# Minibinder mutations against a bacterial polyketide cyclase/dehydrase/lipid transport protein

Target sequence: MGQFGASAETVFTQSPEEIYDFVSDPHNWPKTFKGSAGMASGMTLPLSIGDSWTEQIRVGDFECRSTWTLITAVRPSKFVFQQVNGIAEQPDGTGGLDGITTISYTLTPQPGGGTLFHRSLHCEVPRGTRIPEPLLIARCQAANIEGYHDAVARELEKAAAEG

Starting binder sequence: RGGSKLTLTLIADQPRSLTITLDVEGADGSTVRVVFDISIEEDDDRVRVRARVLVNGEVVIDIDELSDDDDVRVRVSVRV

Backbone model:
Amino acid sequence: MGQFGASAETVFTQSPEEIYDFVSDPHNWPKTFKGSAGMASGMTLPLSIGDSWTEQIRVGDFECRSTWTLITAVRPSKFVFQQVNGIAEQPDGTGGLDGITTISYTLTPQPGGGTLFHRSLHCEVPRGTRIPEPLLIARCQAANIEGYHDAVARELEKAAAEG
Amino acid sequence: RGGSKLTLTLIADQPRSLTITLDVEGADGSTVRVVFDISIEEDDDRVRVRARVLVNGEVVIDIDELSDDDDVRVRVSVRV
């Protein structure tokens, strides 16, 4: 079985609850990943384990969609969701690779203050599947890893500053 | 916010080469270029794994190993 993944962790000044409530709400995802073009309607918050939602993605002329299912939600410490098959599928649901993409958020209070925010992305594909190099690069690019952390921090700091 | 730890994991069941370039924010706010340069090639009946990580052009990890395994696991981490 072919697998690939990337992760980053950073220390935030905010509480685990502040970070969790922001990142676990898919309505906020367009604020932190500019390729996120929004979600299909019908999502009811707070999400429950087993709930699914579909994210539309547009980067330049490239369009795809991801349908996520929530598999873990332990506020404020752990939030995990998965896409089963359809990896990088077209907006109409055609194409895509078989496999599983798992995204995990972990939030850990730190000695001395602050919160360690760990976000990981992990893909598993059937043995012998040729994973296109552009897909590997896209999943591991800074905007999808460390750049995500920068965007979340910026949004949380902006919300705290009342001007 | 503080510095970052970046981890790349690959489990490959076939030869391949991969170069990933990331521009990330270091602890002092500066931009740090991290390059992961990974090569998995056949070498007779074995597999040669080369993995380098460069930070702002300097090699900080340099691995060159032979493996008998069918699946090759590469996991490299760097803190910036």
């Amino acid at each position: 079985m072919g697998q690939f993944g990337a992760s980053a962790e950073t220390v935030f000044t905010q509480s685990p609850e502040e970070i969790y409530d922001f990142v676990s709400d898919p309505h906020n995802w367009p604020k932190t990943f500019k390729g996120s073009a929004g979600m299909a309607s019908g999502m009811t918050l707070p999400l429950s384990i087993g709930d699914s939602w579909t994210e539309q993605i547009r980067v330049g002329d490239f369009e795809c969609r991801s349908t996520w299912t929530l598999i873990t939600a332990v506020r404020p410490s752990k939030f995990v969701f998965q896409q089963v098959n359809g990896i990088a599928e077209q907006p109409d649901g055609t194409g895509g690779l078989d496999g599983i993409t798992t995204i995990s958020y972990t939030l850990t209070p730190q000695p001395g203050g602050g919160t360690l925010f760990h976000r990981s992305l992990h893909c598993e594909v059937p043995r012998g599947t040729r994973i296109p190099e552009p897909l590997l690069i896209a999943r591991c690019q800074a905007a999808n890893i460390e750049g995500y952390h920068d965007a979340v921090a910026r949004e949380l700091e902006k919300a705290a500053a009342e001007g | 916010r503080g510095g970052s730890k970046l981890t790349l994991t690959l489990i490959a069941d076939q030869p391949r080469s991969l170069t990933i370039t990331l521009d990330v924010e270091g602890a002092d706010g500066s931009t740090v270029r991290v390059v992961f340069d990974i090569s998995i090639e056949e070498d007779d009946d074995r597999v040669r794994v080369r993995a380098r990580v460069l930070v702002n052009g300097e090699v900080v990890i340099d691995i060159d190993e032979l493996s008998d395994d069918d699946d090759v696991r590469v996991r490299v981490s760097v803190r910036v």

All structures and binding effects described here are computed, not measured.

## Hydrophobic side chains on the binder's first and second strands

In trial 1, L18F produces far tighter predicted binding than the starting design. The starting binder cannot be placed reliably on the target, whereas the variant docks with F18, on its second strand, against L136 in a target helix. The larger aromatic ring probably supplies a hydrophobic anchor that leucine cannot. L18F is carried forward.

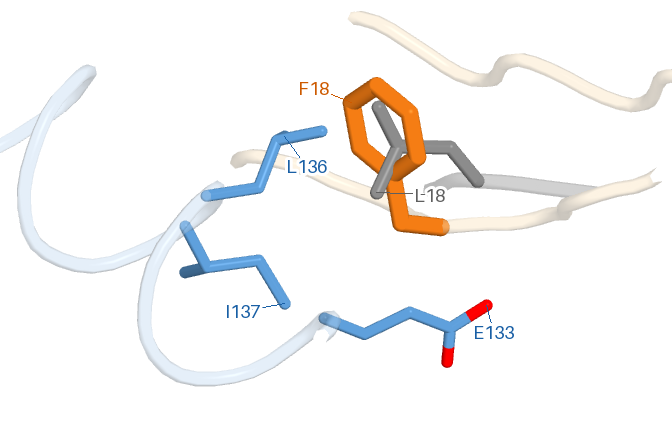
Binder mutation L18F near target E133, L136 and I137, with the old side chain in gray, the new one in orange and target residues in blue. Throughout, dashed lines are the polar contacts of just the one model drawn; the text goes by what most predictions agree on, which may be fewer bonds.

In trial 2, the binder bearing L8V is predicted to bind far worse than the best design so far. L8, on the first strand, only grazes target G5, A6 and C140, yet with valine the complex loses its defined arrangement. The shorter, β-branched side chain may fit poorly between the target's strand and helix. L8 is kept.

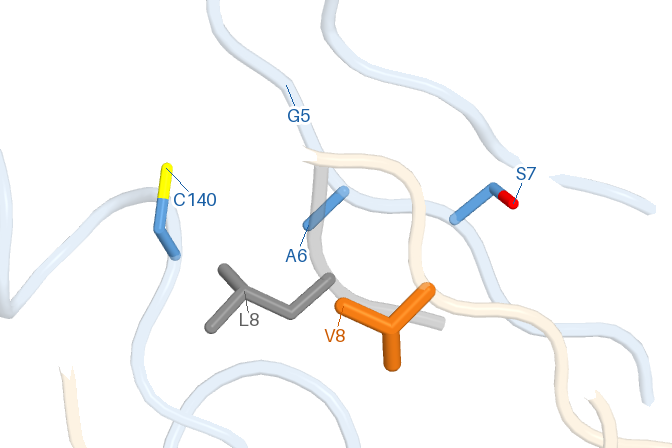
Binder mutation L8V, with target G5, A6, S7 and C140.

Trial 3 introduces L8M+V24L, and the outcome is a large decline in predicted binding. Binder L8 touches the target lightly and V24, on the second strand, makes no consistent contact, but the variant has no reliable docking position. These sparse contacts do not explain the loss, and either mutation could be responsible. Neither is retained.

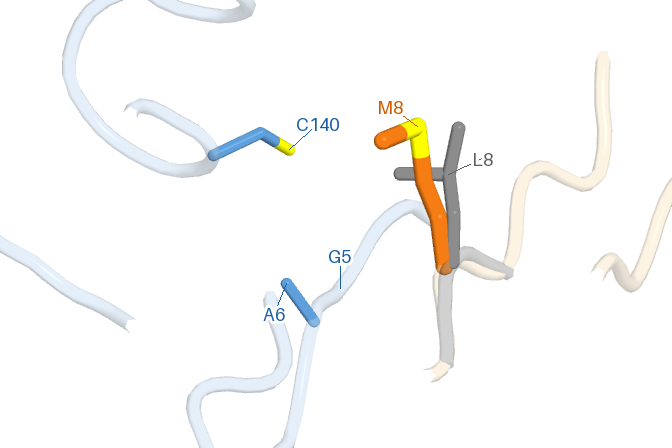
Binder mutation L8M, with target G5, A6 and C140.

## The N-terminus and the helix-facing surface

As a result of R1Q+R16H in trial 4, predicted affinity decreases. Binder R1 lies against target T10, F12 and H149 and forms a salt bridge with D150, while the neutral Q1 only brushes T10 and V11. On the second strand, H16 trades the arginine's hydrogen bond to the target I131 backbone for contact with I131 and L136.

Binder L10 gains contact with target F4 and binder D13 pairs with target R127, but the backbone hydrogen bond between binder G2 and target V11 disappears. The two mutations' effects cannot be separated, and both are dropped.

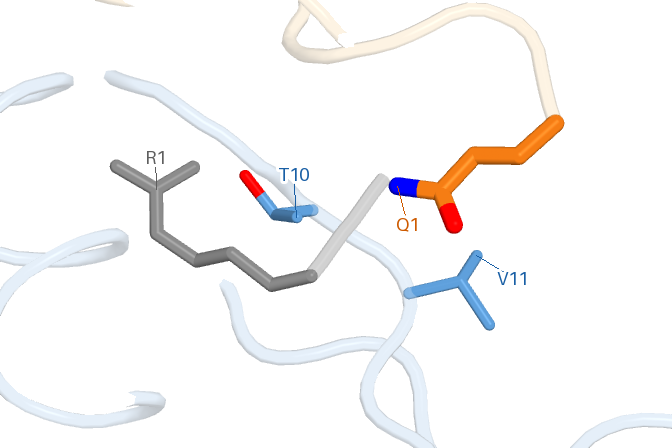
Binder mutation R1Q, with target T10 and V11 and the previous binder superimposed on the new pose.

Under the T21N variant of trial 5, the modelled interaction is strongly disfavoured. Binder T21 has only a glancing contact with target Q141, and with asparagine no dependable pose emerges. Threonine suits β-strands much better than asparagine does, so the cost may lie in the shape of the second strand. T21 stays.

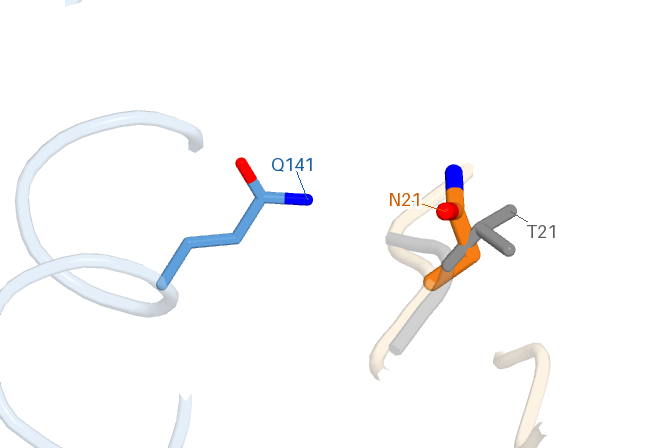
Binder mutation T21N near target Q141, with the variant superimposed on the earlier design's pose.

In trial 6, I20V produces much looser predicted binding than the best design so far. Binder I20 rests against C140 in the target helix, and the valine variant no longer docks convincingly. Valine keeps the β-branch but is one carbon shorter, which suggests that this contact needs the full reach of isoleucine. The mutation is discarded.

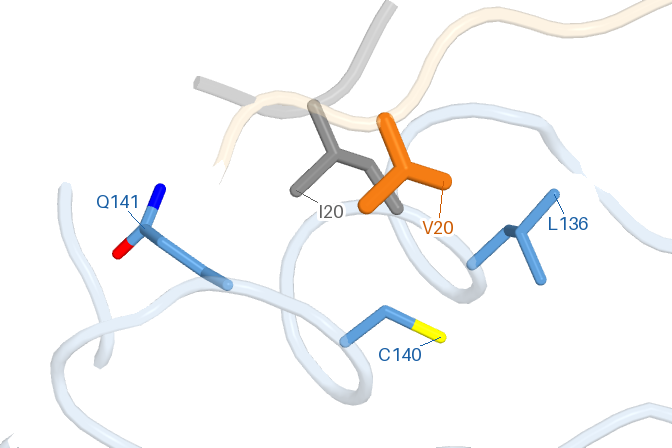
Binder mutation I20V, with target L136, C140 and Q141.

In trial 7, the binder bearing R16V+L22A is expected to bind better than the best design so far. V16 gives up the hydrogen bond to the target I131 backbone and contacts target M1 instead. A22 loses the leucine's contact with target Q141, while binder I20 gains one with target I137. Smaller side chains may let the second strand settle against the helix, although neither mutation can be credited individually. Both are carried forward.

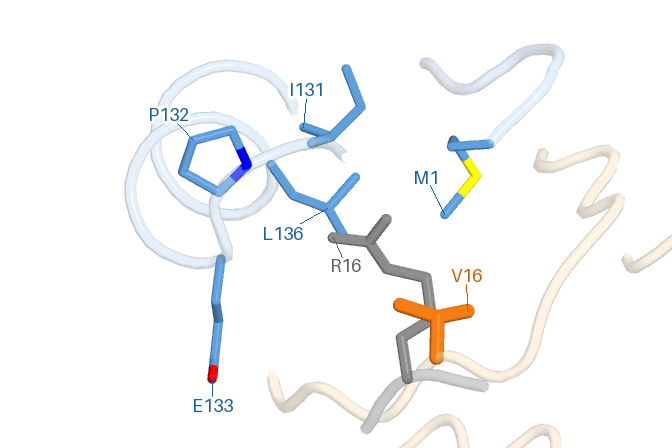
Binder mutation R16V, with target M1, I131, P132, E133 and L136.

Trial 8 makes the change L6M+F18V, and predicted binding declines. On the first strand, L6 sits against target A8 and E146, whereas M6 merely skims S7, A8 and N144. At position 18, contact shifts from target E133 and L136 to L136 and I137. Binder D13 gains a salt bridge with target R127, and binder L10 leaves target M1. Losing the aromatic ring is a plausible cost given trial 1, but the looser fit of M6 may also contribute. Neither mutation is kept.

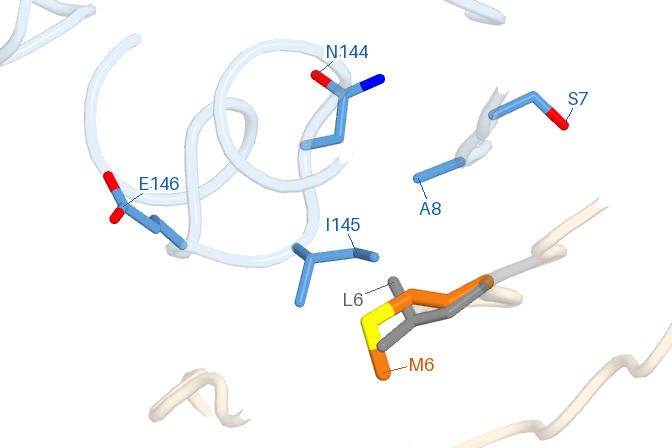
Binder mutation L6M, with target S7, A8, N144, I145 and E146.

## The strand pairing and its N-terminal end

With K5R in trial 9, predicted affinity holds. Either residue forms a backbone hydrogen bond with E9 of the target strand and lies against that residue. Both side chains are long and positively charged, so the exchange probably alters little beside the glutamate. K5 remains.

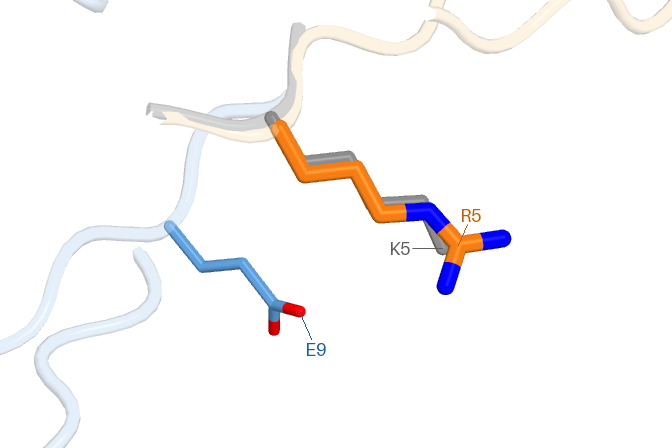
Binder mutation K5R, with target E9.

Under the G2H variant of trial 10, the computed interaction is essentially unaffected. The backbone hydrogen bond from binder G2 to target V11 gives way to contact between the histidine and V11. Binder R1, Q14 and F36 also pick up contacts with target A153, R130 and I145, respectively. These gains may offset the lost bond, and G2H is not adopted.

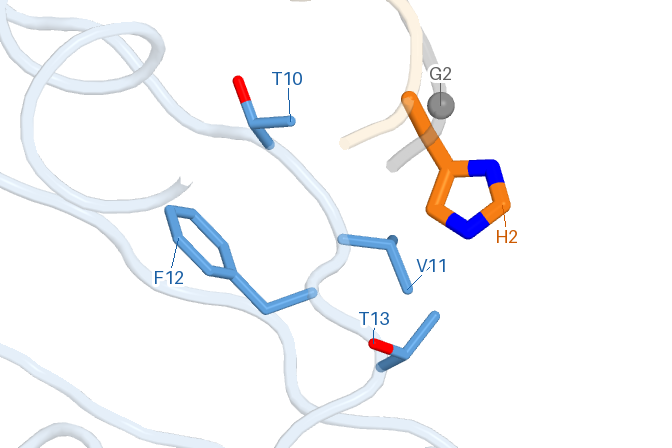
Binder mutation G2H, with target T10, V11, F12 and T13.

In trial 11, R1L produces predicted binding equivalent to that of the best design so far. Leucine keeps the arginine's contacts with target T10 and F12 but cannot form its salt bridges with E146 and D150. Those ion pairs may contribute little overall, as is common at a flexible, solvent-exposed chain end. R1 stays in place.

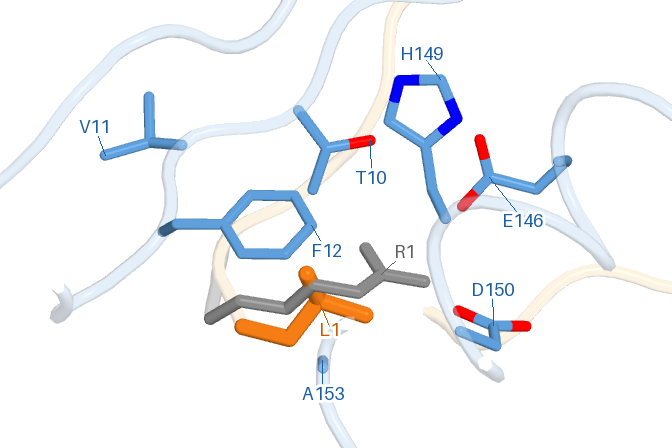
Binder mutation R1L, with target T10, V11, F12, E146, H149, D150 and A153.

In trial 12, the binder bearing R1M is predicted to bind about as well as the best design so far. The methionine makes no persistent contact with the target, so the contacts with T10 and F12 go along with the salt bridges. Position 1 thus appears dispensable in this background, and its neutral replacement in trial 4 need not have caused that decline. R1M is not carried forward.

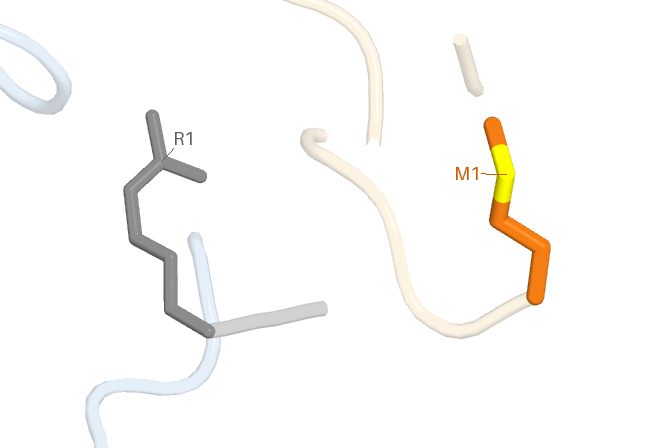
Binder mutation R1M, with the previous binder superimposed on the new pose and no target residue close enough to be drawn.

Trial 13 introduces T7Y, and the outcome is a decline in predicted binding. Tyrosine preserves the backbone hydrogen bond with target S7 and adds contacts with S7 and E9, but neighbouring binder L6 loses its contact with target A8. The bulky ring may disturb the fit of the paired strands more than its extra contacts repay. T7 is retained.

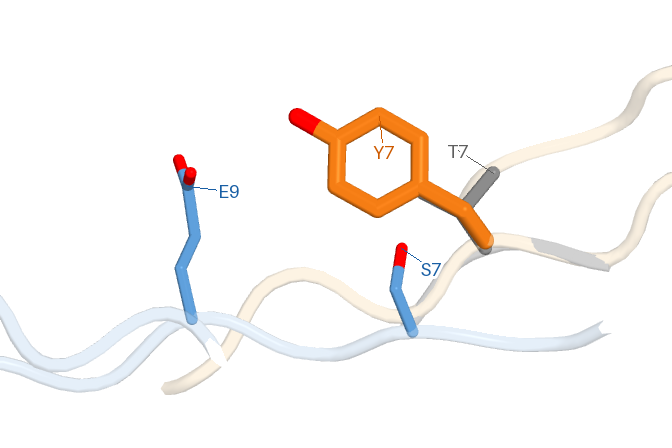
Binder mutation T7Y, with target S7 and E9.

## Charged positions and the target's helices

As a result of E25Q in trial 14, predicted affinity increases. Binder E25, on the second strand, makes a hydrogen bond through its backbone to target D150 but also places a negative charge close to that aspartate. Q25 loses the bond and touches E146 and D150 only lightly, so relief of charge repulsion is the likely benefit.

Elsewhere, binder R1 reaches target A153, binder F18 exchanges contact with target E133 for C140, and binder L6 leaves target A8. E25Q is carried forward.

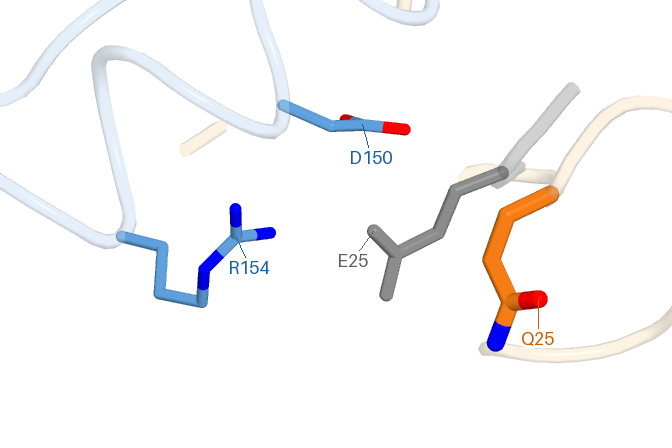
Binder mutation E25Q, with target D150 and R154.

Under the K5Y+D71S variant of trial 15, the modelled interaction is disfavoured. Y5 keeps the backbone hydrogen bond and contact with target E9, although it lacks lysine's complementary charge. In a binder loop, S71 loses the aspartate's salt bridge with target R127 and makes no lasting contact in its place. The lost ion pair is a plausible cause, but the trial does not isolate it. Both mutations are set aside.

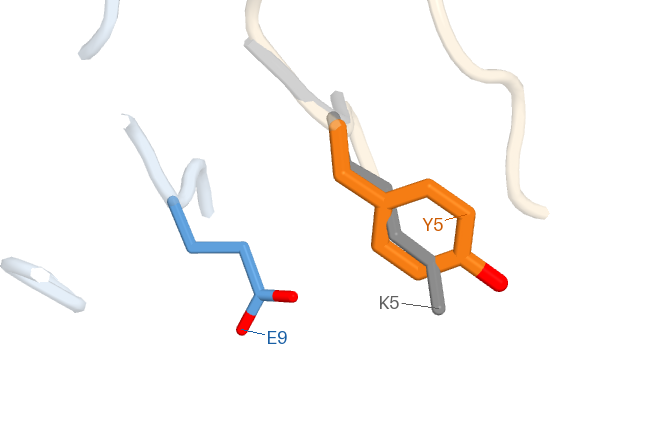
Binder mutation K5Y, with target E9.

In trial 16, I20L produces looser predicted binding than the best design so far. Leucine still meets target I137 and C140 but contacts I145 in place of Q141. Binder L6 moves from target A142 and E146 to A8, and binder R1 leaves A153. New links from binder Q14 to the target G128 backbone and from binder F18 to target E133 do not compensate. Together with I20V, this suggests that the site needs both the length and the branching of isoleucine, which is kept.

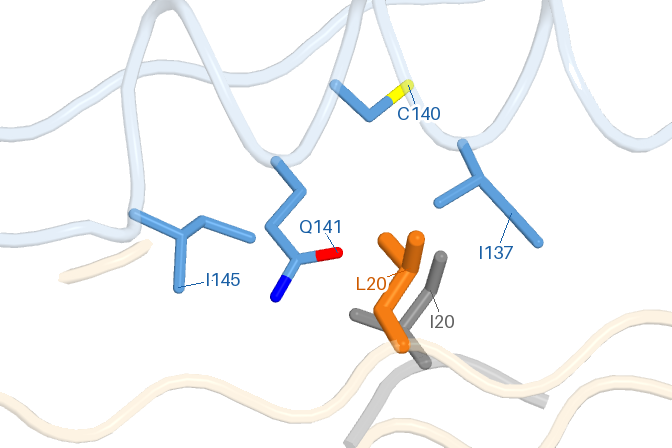
Binder mutation I20L, with target I137, C140, Q141 and I145.

In trial 17, the binder bearing R1K is predicted to bind worse than the best design so far. Lysine keeps the salt bridge with target D150 and adds contacts with F12 and H149, but loses the salt bridge with E146. Binder V24 also loses contact with target A143, while binder A12 gains target M1. Since R1L and R1M shed the E146 pairing without penalty, albeit before E25Q, the contacts offer no clear explanation. R1 is retained.

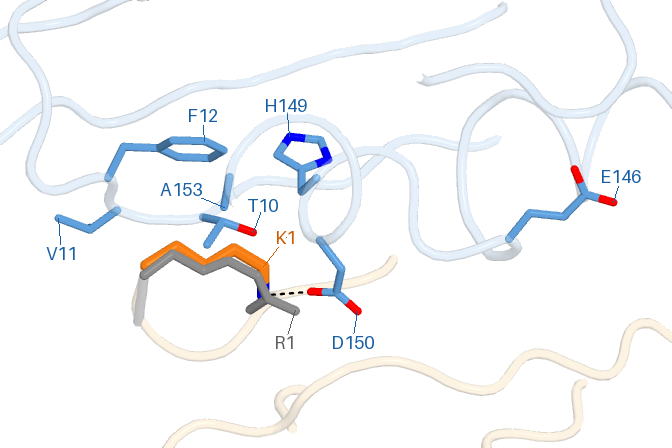
Binder mutation R1K, with target T10, V11, F12, E146, H149, D150 and A153.

## The complete interface

The best design overall comes from trial 14 and carries R16V+L18F+L22A+E25Q. It has a confidently modelled interface and is predicted to bind far better than the starting design.

Final binder sequence: RGGSKLTLTLIADQPVSFTITADVQGADGSTVRVVFDISIEEDDDRVRVRARVLVNGEVVIDIDELSDDDDVRVRVSVRV

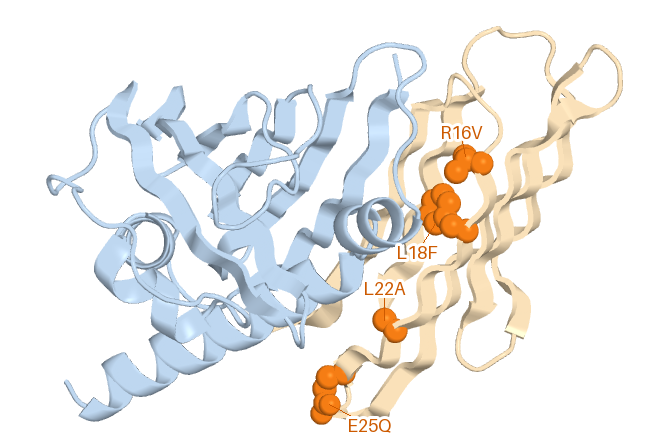
The final complex, with the target in pale blue, the binder in pale orange and side chains that differ from the start as orange spheres.

The predictions favour a binder that pairs with the target's N-terminal strand while covering the adjacent helices with hydrophobic side chains. Binder G2, K5, T7, T9 and I11 make backbone hydrogen bonds with target V11, E9, S7, G5 and Q3, respectively. Along this strand, lysine and arginine serve equally at position 5, and threonine is preferred to tyrosine at 7.

Against the helices, the models favour an aromatic F18 on target L136, I137 and C140, isoleucine at 20 on I137, C140 and Q141, and leucine at 8 on C140. Binder L6 and V24 extend this surface to target A142, E146 and A143, although neither was varied alone. Strand-forming threonine suits position 21, whose backbone bonds to target Q141, and the small V16 and A22 are favoured as a pair.

At the edges, the predictions favour neutral glutamine at 25 beside target D150 and tentatively support aspartate at 71 opposite target R127. Position 1 tolerated leucine and methionine, though lysine fared worse than arginine. They argue against shortening L8 or I20, reshaping I20 to leucine, placing asparagine at 21, or putting a negative charge at 25, next to the target's acidic E146 and D150.